The target was a DUF6471 domain-containing protein from Alteromonadaceae.

Target sequence: MDPQESINNRIALEPYKLAVKRYIRAMMMLKGVKYEDLSDALASRGIVIKAGNLRSKINKGMIATDLFIALIEILDVQQTAMVDILKLLDQSSENS

Starting nanobody, numbered sequentially along the chain: QVQLQESGGGLVQAGGSLRLSCAASGRTDGISYMGWFRQAPGKEREFVAAVHYINGSTYNADSVKGRFTISRDNAKNTVSLQMNSLKPEDTAVYYCAALIFIYVGPKFYIYWGQGTQVTVSS

Folding the sequences together gives this model.
């Protein structure tokens, strides 16, 4: 693999990471959900992630797809998630 | 730059109904959600209901499902909360909220109304 391709991929994917981060944090604020609440809800599903580690993953946009689906289900925002995330991406490209 | 004005609060007997209304003015074209929170004395502010502006989906807190209905009038940038089968536990200050995504940096904001008192007597 060309090392420059790997760097280019990370740069190109950054807007996707930001959109996911922004969306999750916005829905937490909208529904009054704290990282401790998310950690507790994950634990009840057998997924053990401490609130501090969860905060770090979300703030960096470093959320694996399976964890992302679990968070969307816990927040109960599956009806709007993709619409909002795609709109966040679209507006980011217009502001470049 | 979004201003929210609530109306419709008051005193009602248990089992009764009230309808809250919230009008948004100012820079409203970026609103993604409007909704309601409430805060009882000595308690944290809690989510009640929200409506999504793009697709009309609604979310309700479990404590009010089946009793409260949020609705939206697109033409007036107004949301309403129909509150039925009211209980003394519903007594609180109800706040209208609007969530707006800001696309410069990693920001979003929630704008809040001044609040309207709902009191449910037994």
């Amino acid at each position: 693999m060309d090392p420059q391709e790997s760097i280019n991929n990370r740069i190109a994917l950054e807007p996707y990471k930001l959109a996911v981060k922004r969306y999750i944090r916005a829905m937490m604020m909208l529904k009054g959900v704290k990282y401790e609440d998310l950690s507790d809800a994950l634990a009840s599903r057998g997924i053990v992630i401490k609130a501090g580690n969860l905060r770090s993953k979300i703030n960096k946009g470093m959320i694996a797809t399976d964890l992302f689906i679990a968070l969307i289900e816990i927040l109960d925002v599956q009806q709007t998630a993709m619409v909002d995330i795609l709109k966040l991406l679209d507006q980011s490209s217009e502001n470049s | 730059q979004v201003q929210l004005q609530e109306s419709g609060g008051g005193l009602v007997q248990a089992g009764g109904s009230l309808r809250l209304s919230c009008a948004a003015s100012g820079r409203t074209d970026g609103i993604s959600y409007m909704g309601w929170f409430r805060q009882a004395p000595g308690k944290e502010r809690e989510f009640v209901a929200a409506v999504h502006y793009i697709n009309g989906s609604t979310y309700n807190a479990d404590s009010v499902k089946g009793r409260f209905t949020i609705s939206r009038d697109n033409a007036k940038n107004t949301v309403s909360l129909q509150m039925n089968s009211l209980k003394p536990e519903d007594t609180a200050v109800y706040y209208c909220a609007a969530l707006i995504f800001i696309y410069v940096g990693p920001k979003f904001y929630i704008y809040w109304g001044q609040g309207t008192q709902v009191t449910v007597s037994s």

All structures and effects on binding described here came from computer prediction, and none was measured at the bench.

The first mutant changed binder Pro106 to Ser in CDR3, and the predicted binding verdict was: worsened. The proline had rested against target Arg22, whereas the serine mutant gave no reliable pose. The ring may have helped hold the loop in shape. The starting design stayed.

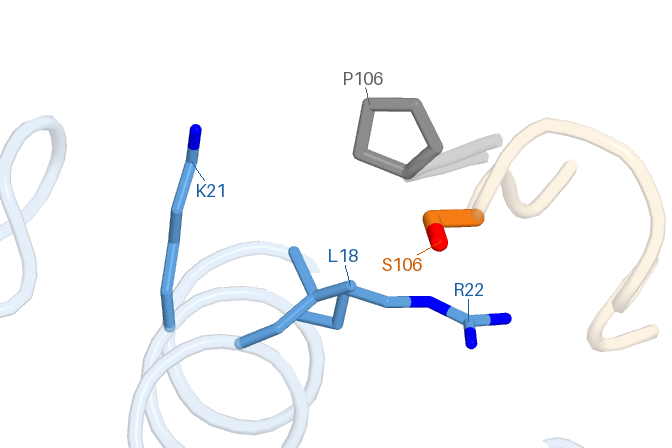
Pro106 to Ser near target Leu18, Lys21 and Arg22, with the old side chain gray, the new one orange and target residues blue. Each close-up shows one of several predicted models, with close polar atoms joined by dashes; the text goes by what most predictions agree on, which may be fewer bonds.

In this binder, Ile110 to Met in CDR3 boosted predicted binding. Isoleucine had packed against target Met29, and methionine reached Leu30 as well, although binder Leu99 lost its own contact there. A longer, flexible hydrophobic chain seemed to suit this helical patch. The mutant became the best design so far.

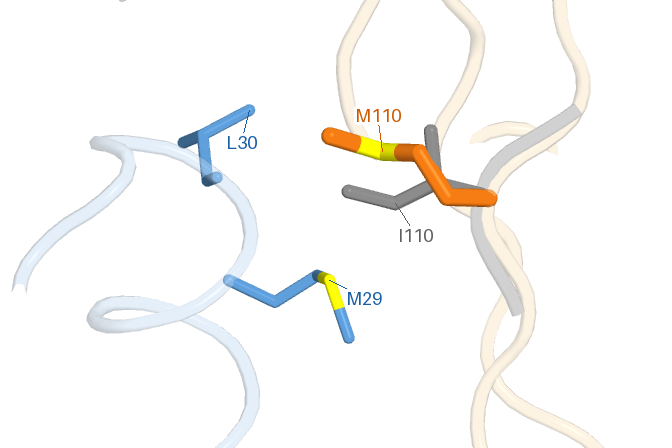
Ile110 to Met beside target Met29 and Leu30.

Binder Pro106 to Ser got another look, now alongside Met110, and it impaired predicted binding. Serine gave up the packing against target Arg22 and found no lasting partner. Elsewhere, binder Leu99 regained target Leu30, while binder His52 left target Val83. The edit was dropped.

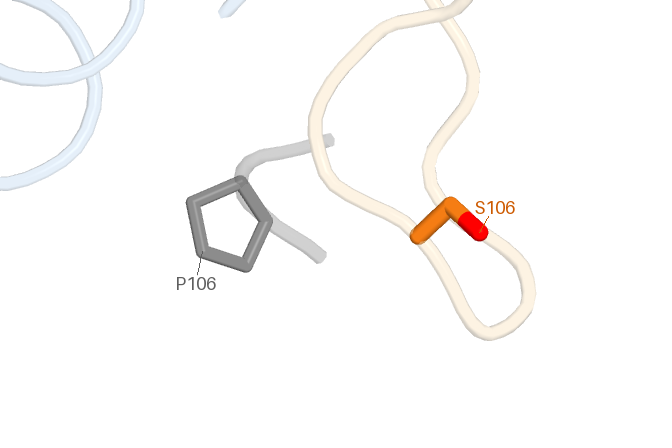
Pro106 to Ser, with the old binder laid onto the new pose and no target residue close enough to draw.

Relative to the best design so far, binder Tyr33 to Phe in CDR1 made the predicted interaction much weaker. Tyrosine had packed on target Met27, Leu30 and Asp84 and hydrogen-bonded to Thr80 and Asp84. Phenylalanine still lay against Met27 and Leu30 and touched Thr80, but without a hydroxyl it made neither bond. That loss probably outweighed a new bond from binder Ser32 to target Asp84. Tyr33 stayed.

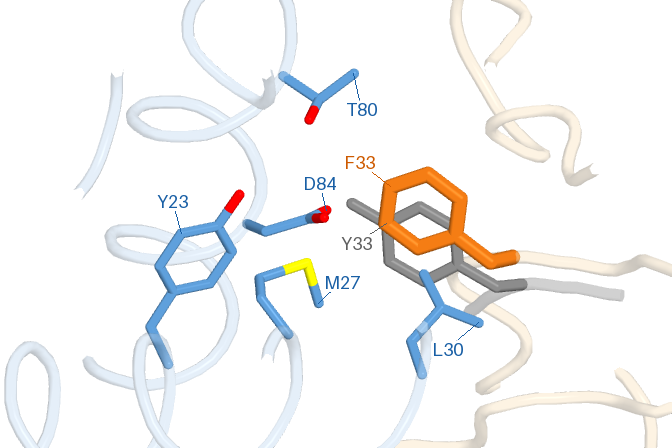
Tyr33 to Phe among target Met27, Leu30, Thr80 and Asp84.

Binder Tyr33 to Arg: a far worse binder, by prediction. Arginine could in principle have paired with target Asp84, but no trustworthy pose emerged. Together with the phenylalanine result, this suggested that the site wanted both a ring for the hydrophobic residues and a hydroxyl for the polar ones. The edit was discarded.

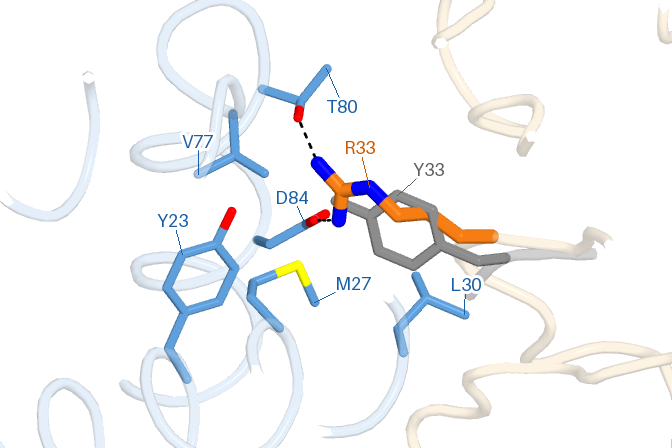
Tyr33 to Arg among target Met27, Leu30, Thr80 and Asp84.

The next mutant combined binder Ser32 to Val in CDR1 with Gly105 to Lys and Pro106 to Ser in CDR3, and the predicted verdict was: greatly worsened. Val32 only grazed target Asp84 and Lys87. Lys105 lost glycine's faint touch on target Arg22, and Ser106 replaced proline's packing on that arginine with a backbone hydrogen bond. Binder Ala50, His52 and Tyr59 also lost contacts. No single edit could be blamed, and none was kept.

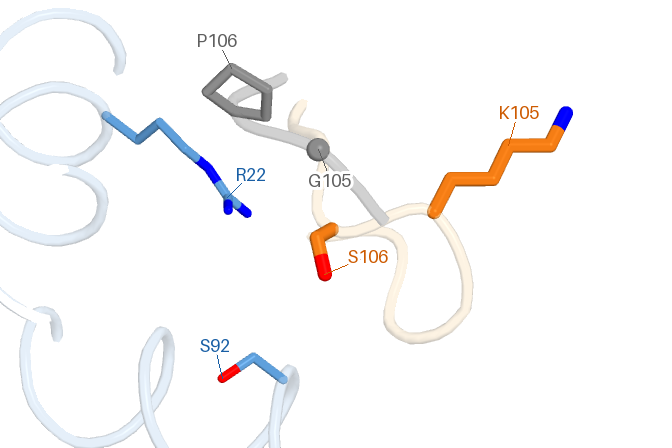
Pro106 to Ser and Gly105 to Lys near target Arg22 and Ser92, with the old binder laid onto the new pose.

In this binder, Tyr33 to His in CDR1, with Ile54 to Leu and Tyr59 to Pro in CDR2, sharply reduced predicted binding. Ile54 had packed against target Val83 and Lys87. Tyr59 had lain against target Lys31, Asp76, Val77 and Thr80, hydrogen-bonding to the last two. The mutant could not be placed with confidence. Removing both tyrosines was a plausible cause, though the effects were not separable, and the set was dropped.

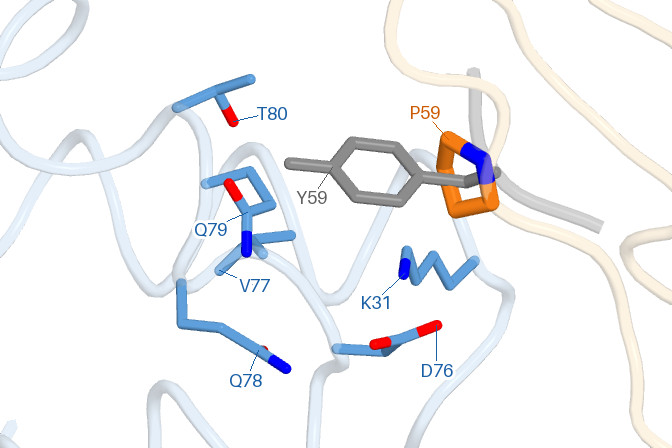
Tyr59 to Pro beside target Lys31 and the stretch from Asp76 to Thr80.

Binder Tyr59 to Glu was examined alone, and it severely impaired predicted binding. Again no dependable pose formed. Like proline, glutamate lacked the ring and hydroxyl that had fitted the target loop at Val77 and Thr80, and its charge may also have been unwelcome near target Asp76. Tyr59 stayed.

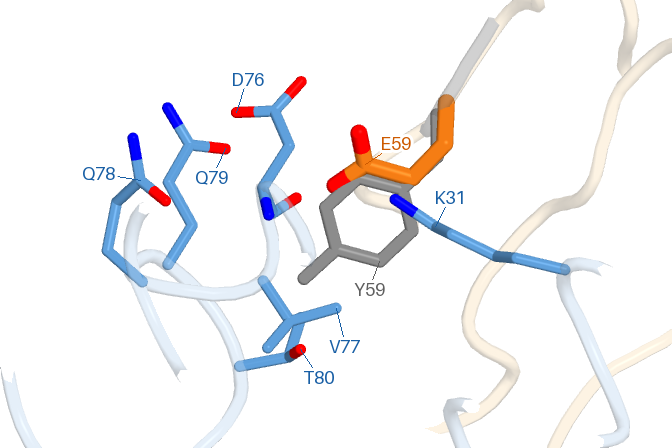
Tyr59 to Glu beside target Lys31 and the stretch from Asp76 to Thr80.

Relative to the best design so far, binder Ser57 to Val in CDR2, with Pro106 to Ser and Lys107 to Thr in CDR3, made the predicted interaction stronger. Val57 extended serine's packing on target Gln79 to Thr80. Ser106 gave up proline's packing on target Arg22 and took over the backbone hydrogen bond to it from position 107, where threonine made no steady contact. Other CDR3 residues gained packing on target Leu30, Gln91 and Asn95, while binder His52 and Ile54 lost some.

Since Pro106 to Ser had fared worse alone, its companions or the combination probably mattered, perhaps through valine's extra packing or the removal of a positive charge near target Arg22. All three edits were carried forward.

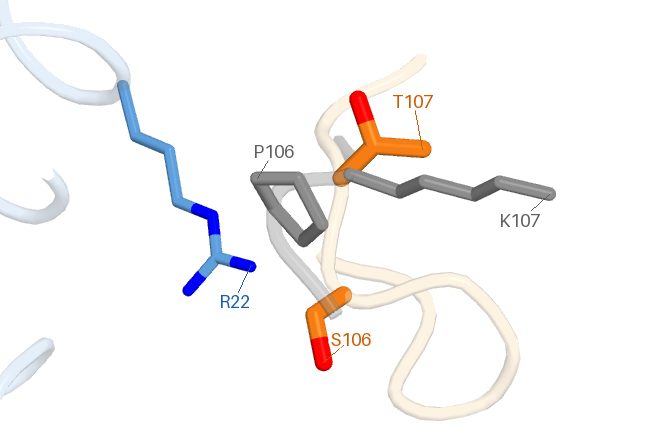
Pro106 to Ser and Lys107 to Thr near target Arg22.

Binder Tyr103 to Arg in CDR3: no real change in predicted binding. Tyrosine had packed against target Gln91 and Asn95. Arginine instead formed a salt bridge with target Glu94 and a backbone hydrogen bond with Asn95, apparently an even trade. Tyr103 was retained.

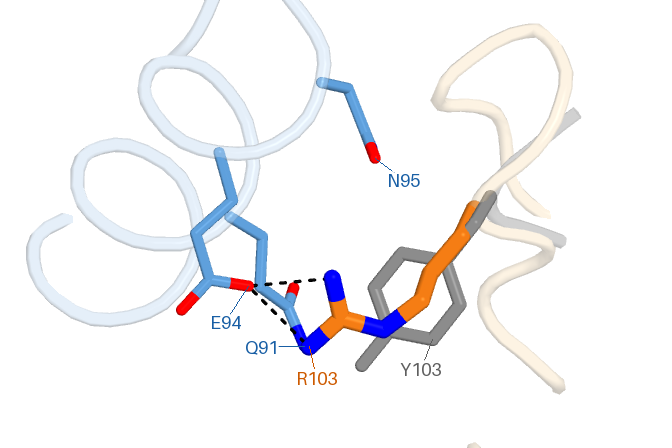
Tyr103 to Arg near target Gln91, Glu94 and Asn95.

For binder Asn55 to Leu in CDR2, the predicted verdict was: improved. Asparagine had bonded to the backbone of target Gln79 in the starting design, but by now it merely brushed Thr80. Leucine packed against target Thr80 and Val83, likely turning an underused polar position into a useful hydrophobic one. This mutant became the best design so far.

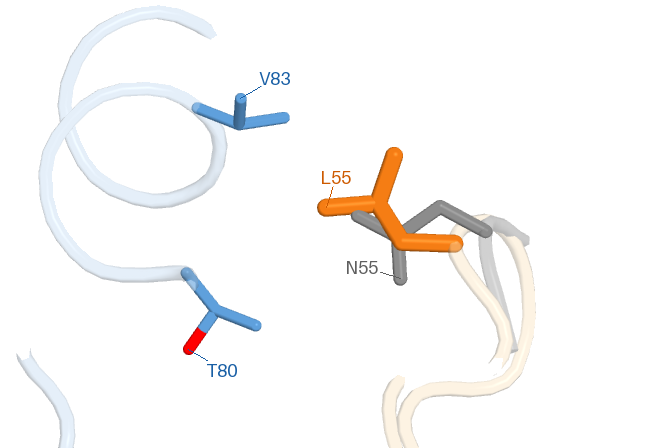
Asn55 to Leu beside target Thr80 and Val83.

In this binder, the CDR3 edits Leu99 to Ile, Tyr103 to Ser and Gly105 to Lys together cut predicted binding sharply. Leu99 had covered target Ala26, Met29 and Leu30, but isoleucine held only Leu30. Ser103 swapped tyrosine's by now slight contacts for a backbone hydrogen bond with target Gln91, and Lys105 just reached target Arg22. Binder Phe37 also lost target Lys31 and Gly32. This mutant alone could not apportion the loss, and it was set aside.

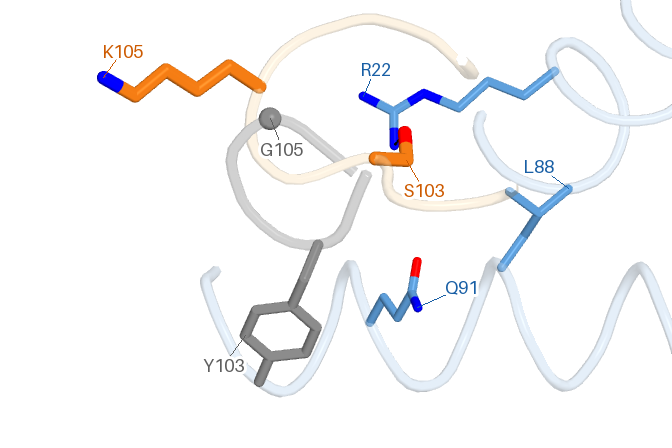
Tyr103 to Ser and Gly105 to Lys near target Arg22, Leu88 and Gln91, with the old binder laid onto the new pose.

A look at binder Met110 to Glu showed greatly impaired predicted binding. Glutamate kept the contact with target Met29 but lost Leu30, and binder Phe37 and Leu99 shed contacts too. A charge was probably costly on a patch that had accepted isoleucine and preferred methionine. Met110 stayed.

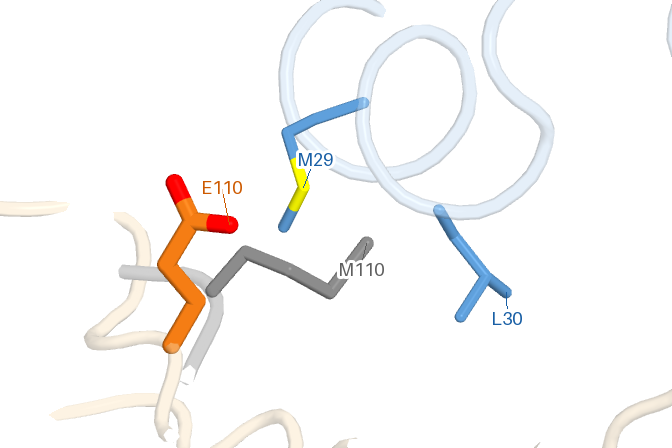
Met110 to Glu beside target Met29 and Leu30.

Relative to the best design so far, binder Leu99 to Ile alone made the predicted interaction much weaker. Isoleucine again kept target Leu30 and lost Ala26 and Met29, so this edit could have accounted for the earlier triple mutant's decline. The two side chains are equally large, but isoleucine branches nearer the backbone, which may have fitted the helix surface less well. Leu99 stayed.

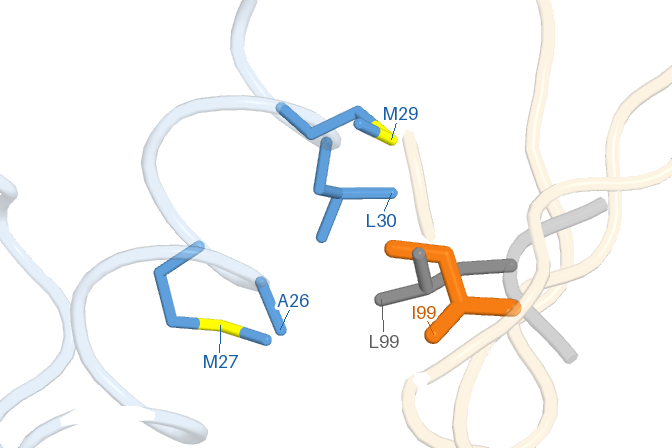
Leu99 to Ile near target Ala26, Met27, Met29 and Leu30.

Binder Gly105 to Lys alone: a worse binder, as modelled. Neither residue held a steady contact with the target, so the contacts did not explain the result. The loop may have depended on glycine's flexibility. Gly105 stayed.

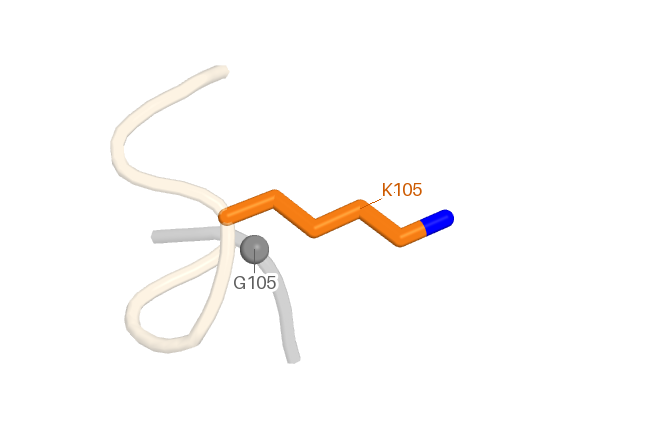
Gly105 to Lys, with no target residue close enough to draw.

For binder Val104 to Ala in CDR3, the predicted verdict was: worsened. Valine had made no lasting target contact, and alanine only skimmed target Asn95. Neighboring contacts shifted, however: binder Phe101, Ser106 and Phe108 lost target Gln91, Arg22 and Leu88, respectively, and picked up other partners. Valine may therefore have supported the loop's shape, and it was retained.

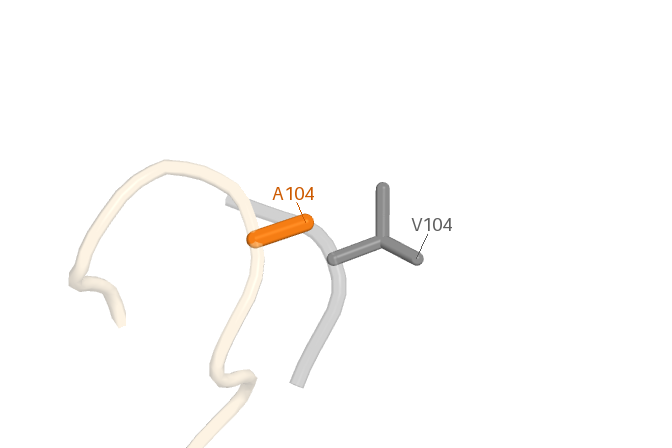
Val104 to Ala, with no target residue close enough to draw.

The best design overall carried Asn55 to Leu, Ser57 to Val, Pro106 to Ser, Lys107 to Thr and Ile110 to Met. It was predicted to bind far better than the starting nanobody, with a confidently modelled interface.

Final sequence: QVQLQESGGGLVQAGGSLRLSCAASGRTDGISYMGWFRQAPGKEREFVAAVHYILGVTYNADSVKGRFTISRDNAKNTVSLQMNSLKPEDTAVYYCAALIFIYVGSTFYMYWGQGTQVTVSS

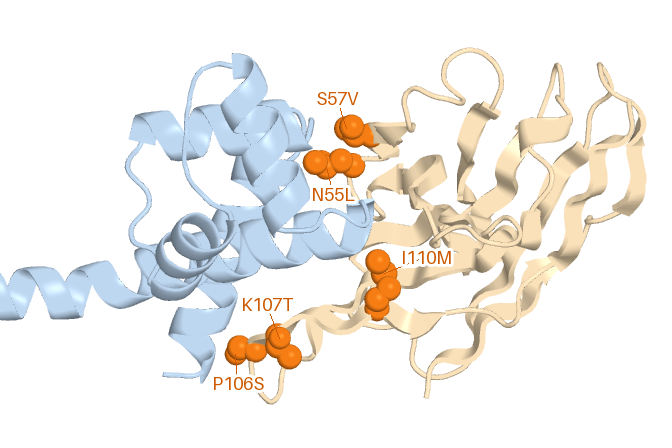
The final complex, with the target pale blue, the binder pale orange and side chains that differ from the start shown as orange spheres.

For this target, the predictions favored hydrophobic cover over Ala26, Met29 and Leu30, supplied by binder Leu99 and Met110, and more over Gln79, Thr80 and Val83, supplied by binder Leu55 and Val57. They favored tyrosine at binder positions 33 and 59, with rings for packing and hydroxyls for hydrogen bonds around target Val77, Thr80 and Asp84. Untested support came from binder His52 bonding to target Asp84, binder Glu44 pairing with target Lys34, and binder phenylalanines 37, 47, 101 and 108.

Binder position 103 accepted tyrosine or arginine, while Ser106 was favored only in company with Val57 and Thr107. The predictions argued against replacing either key tyrosine, putting a negative charge at 110 or isoleucine at 99, and assuming that Val104 and Gly105 were free to change because they made little contact with the target.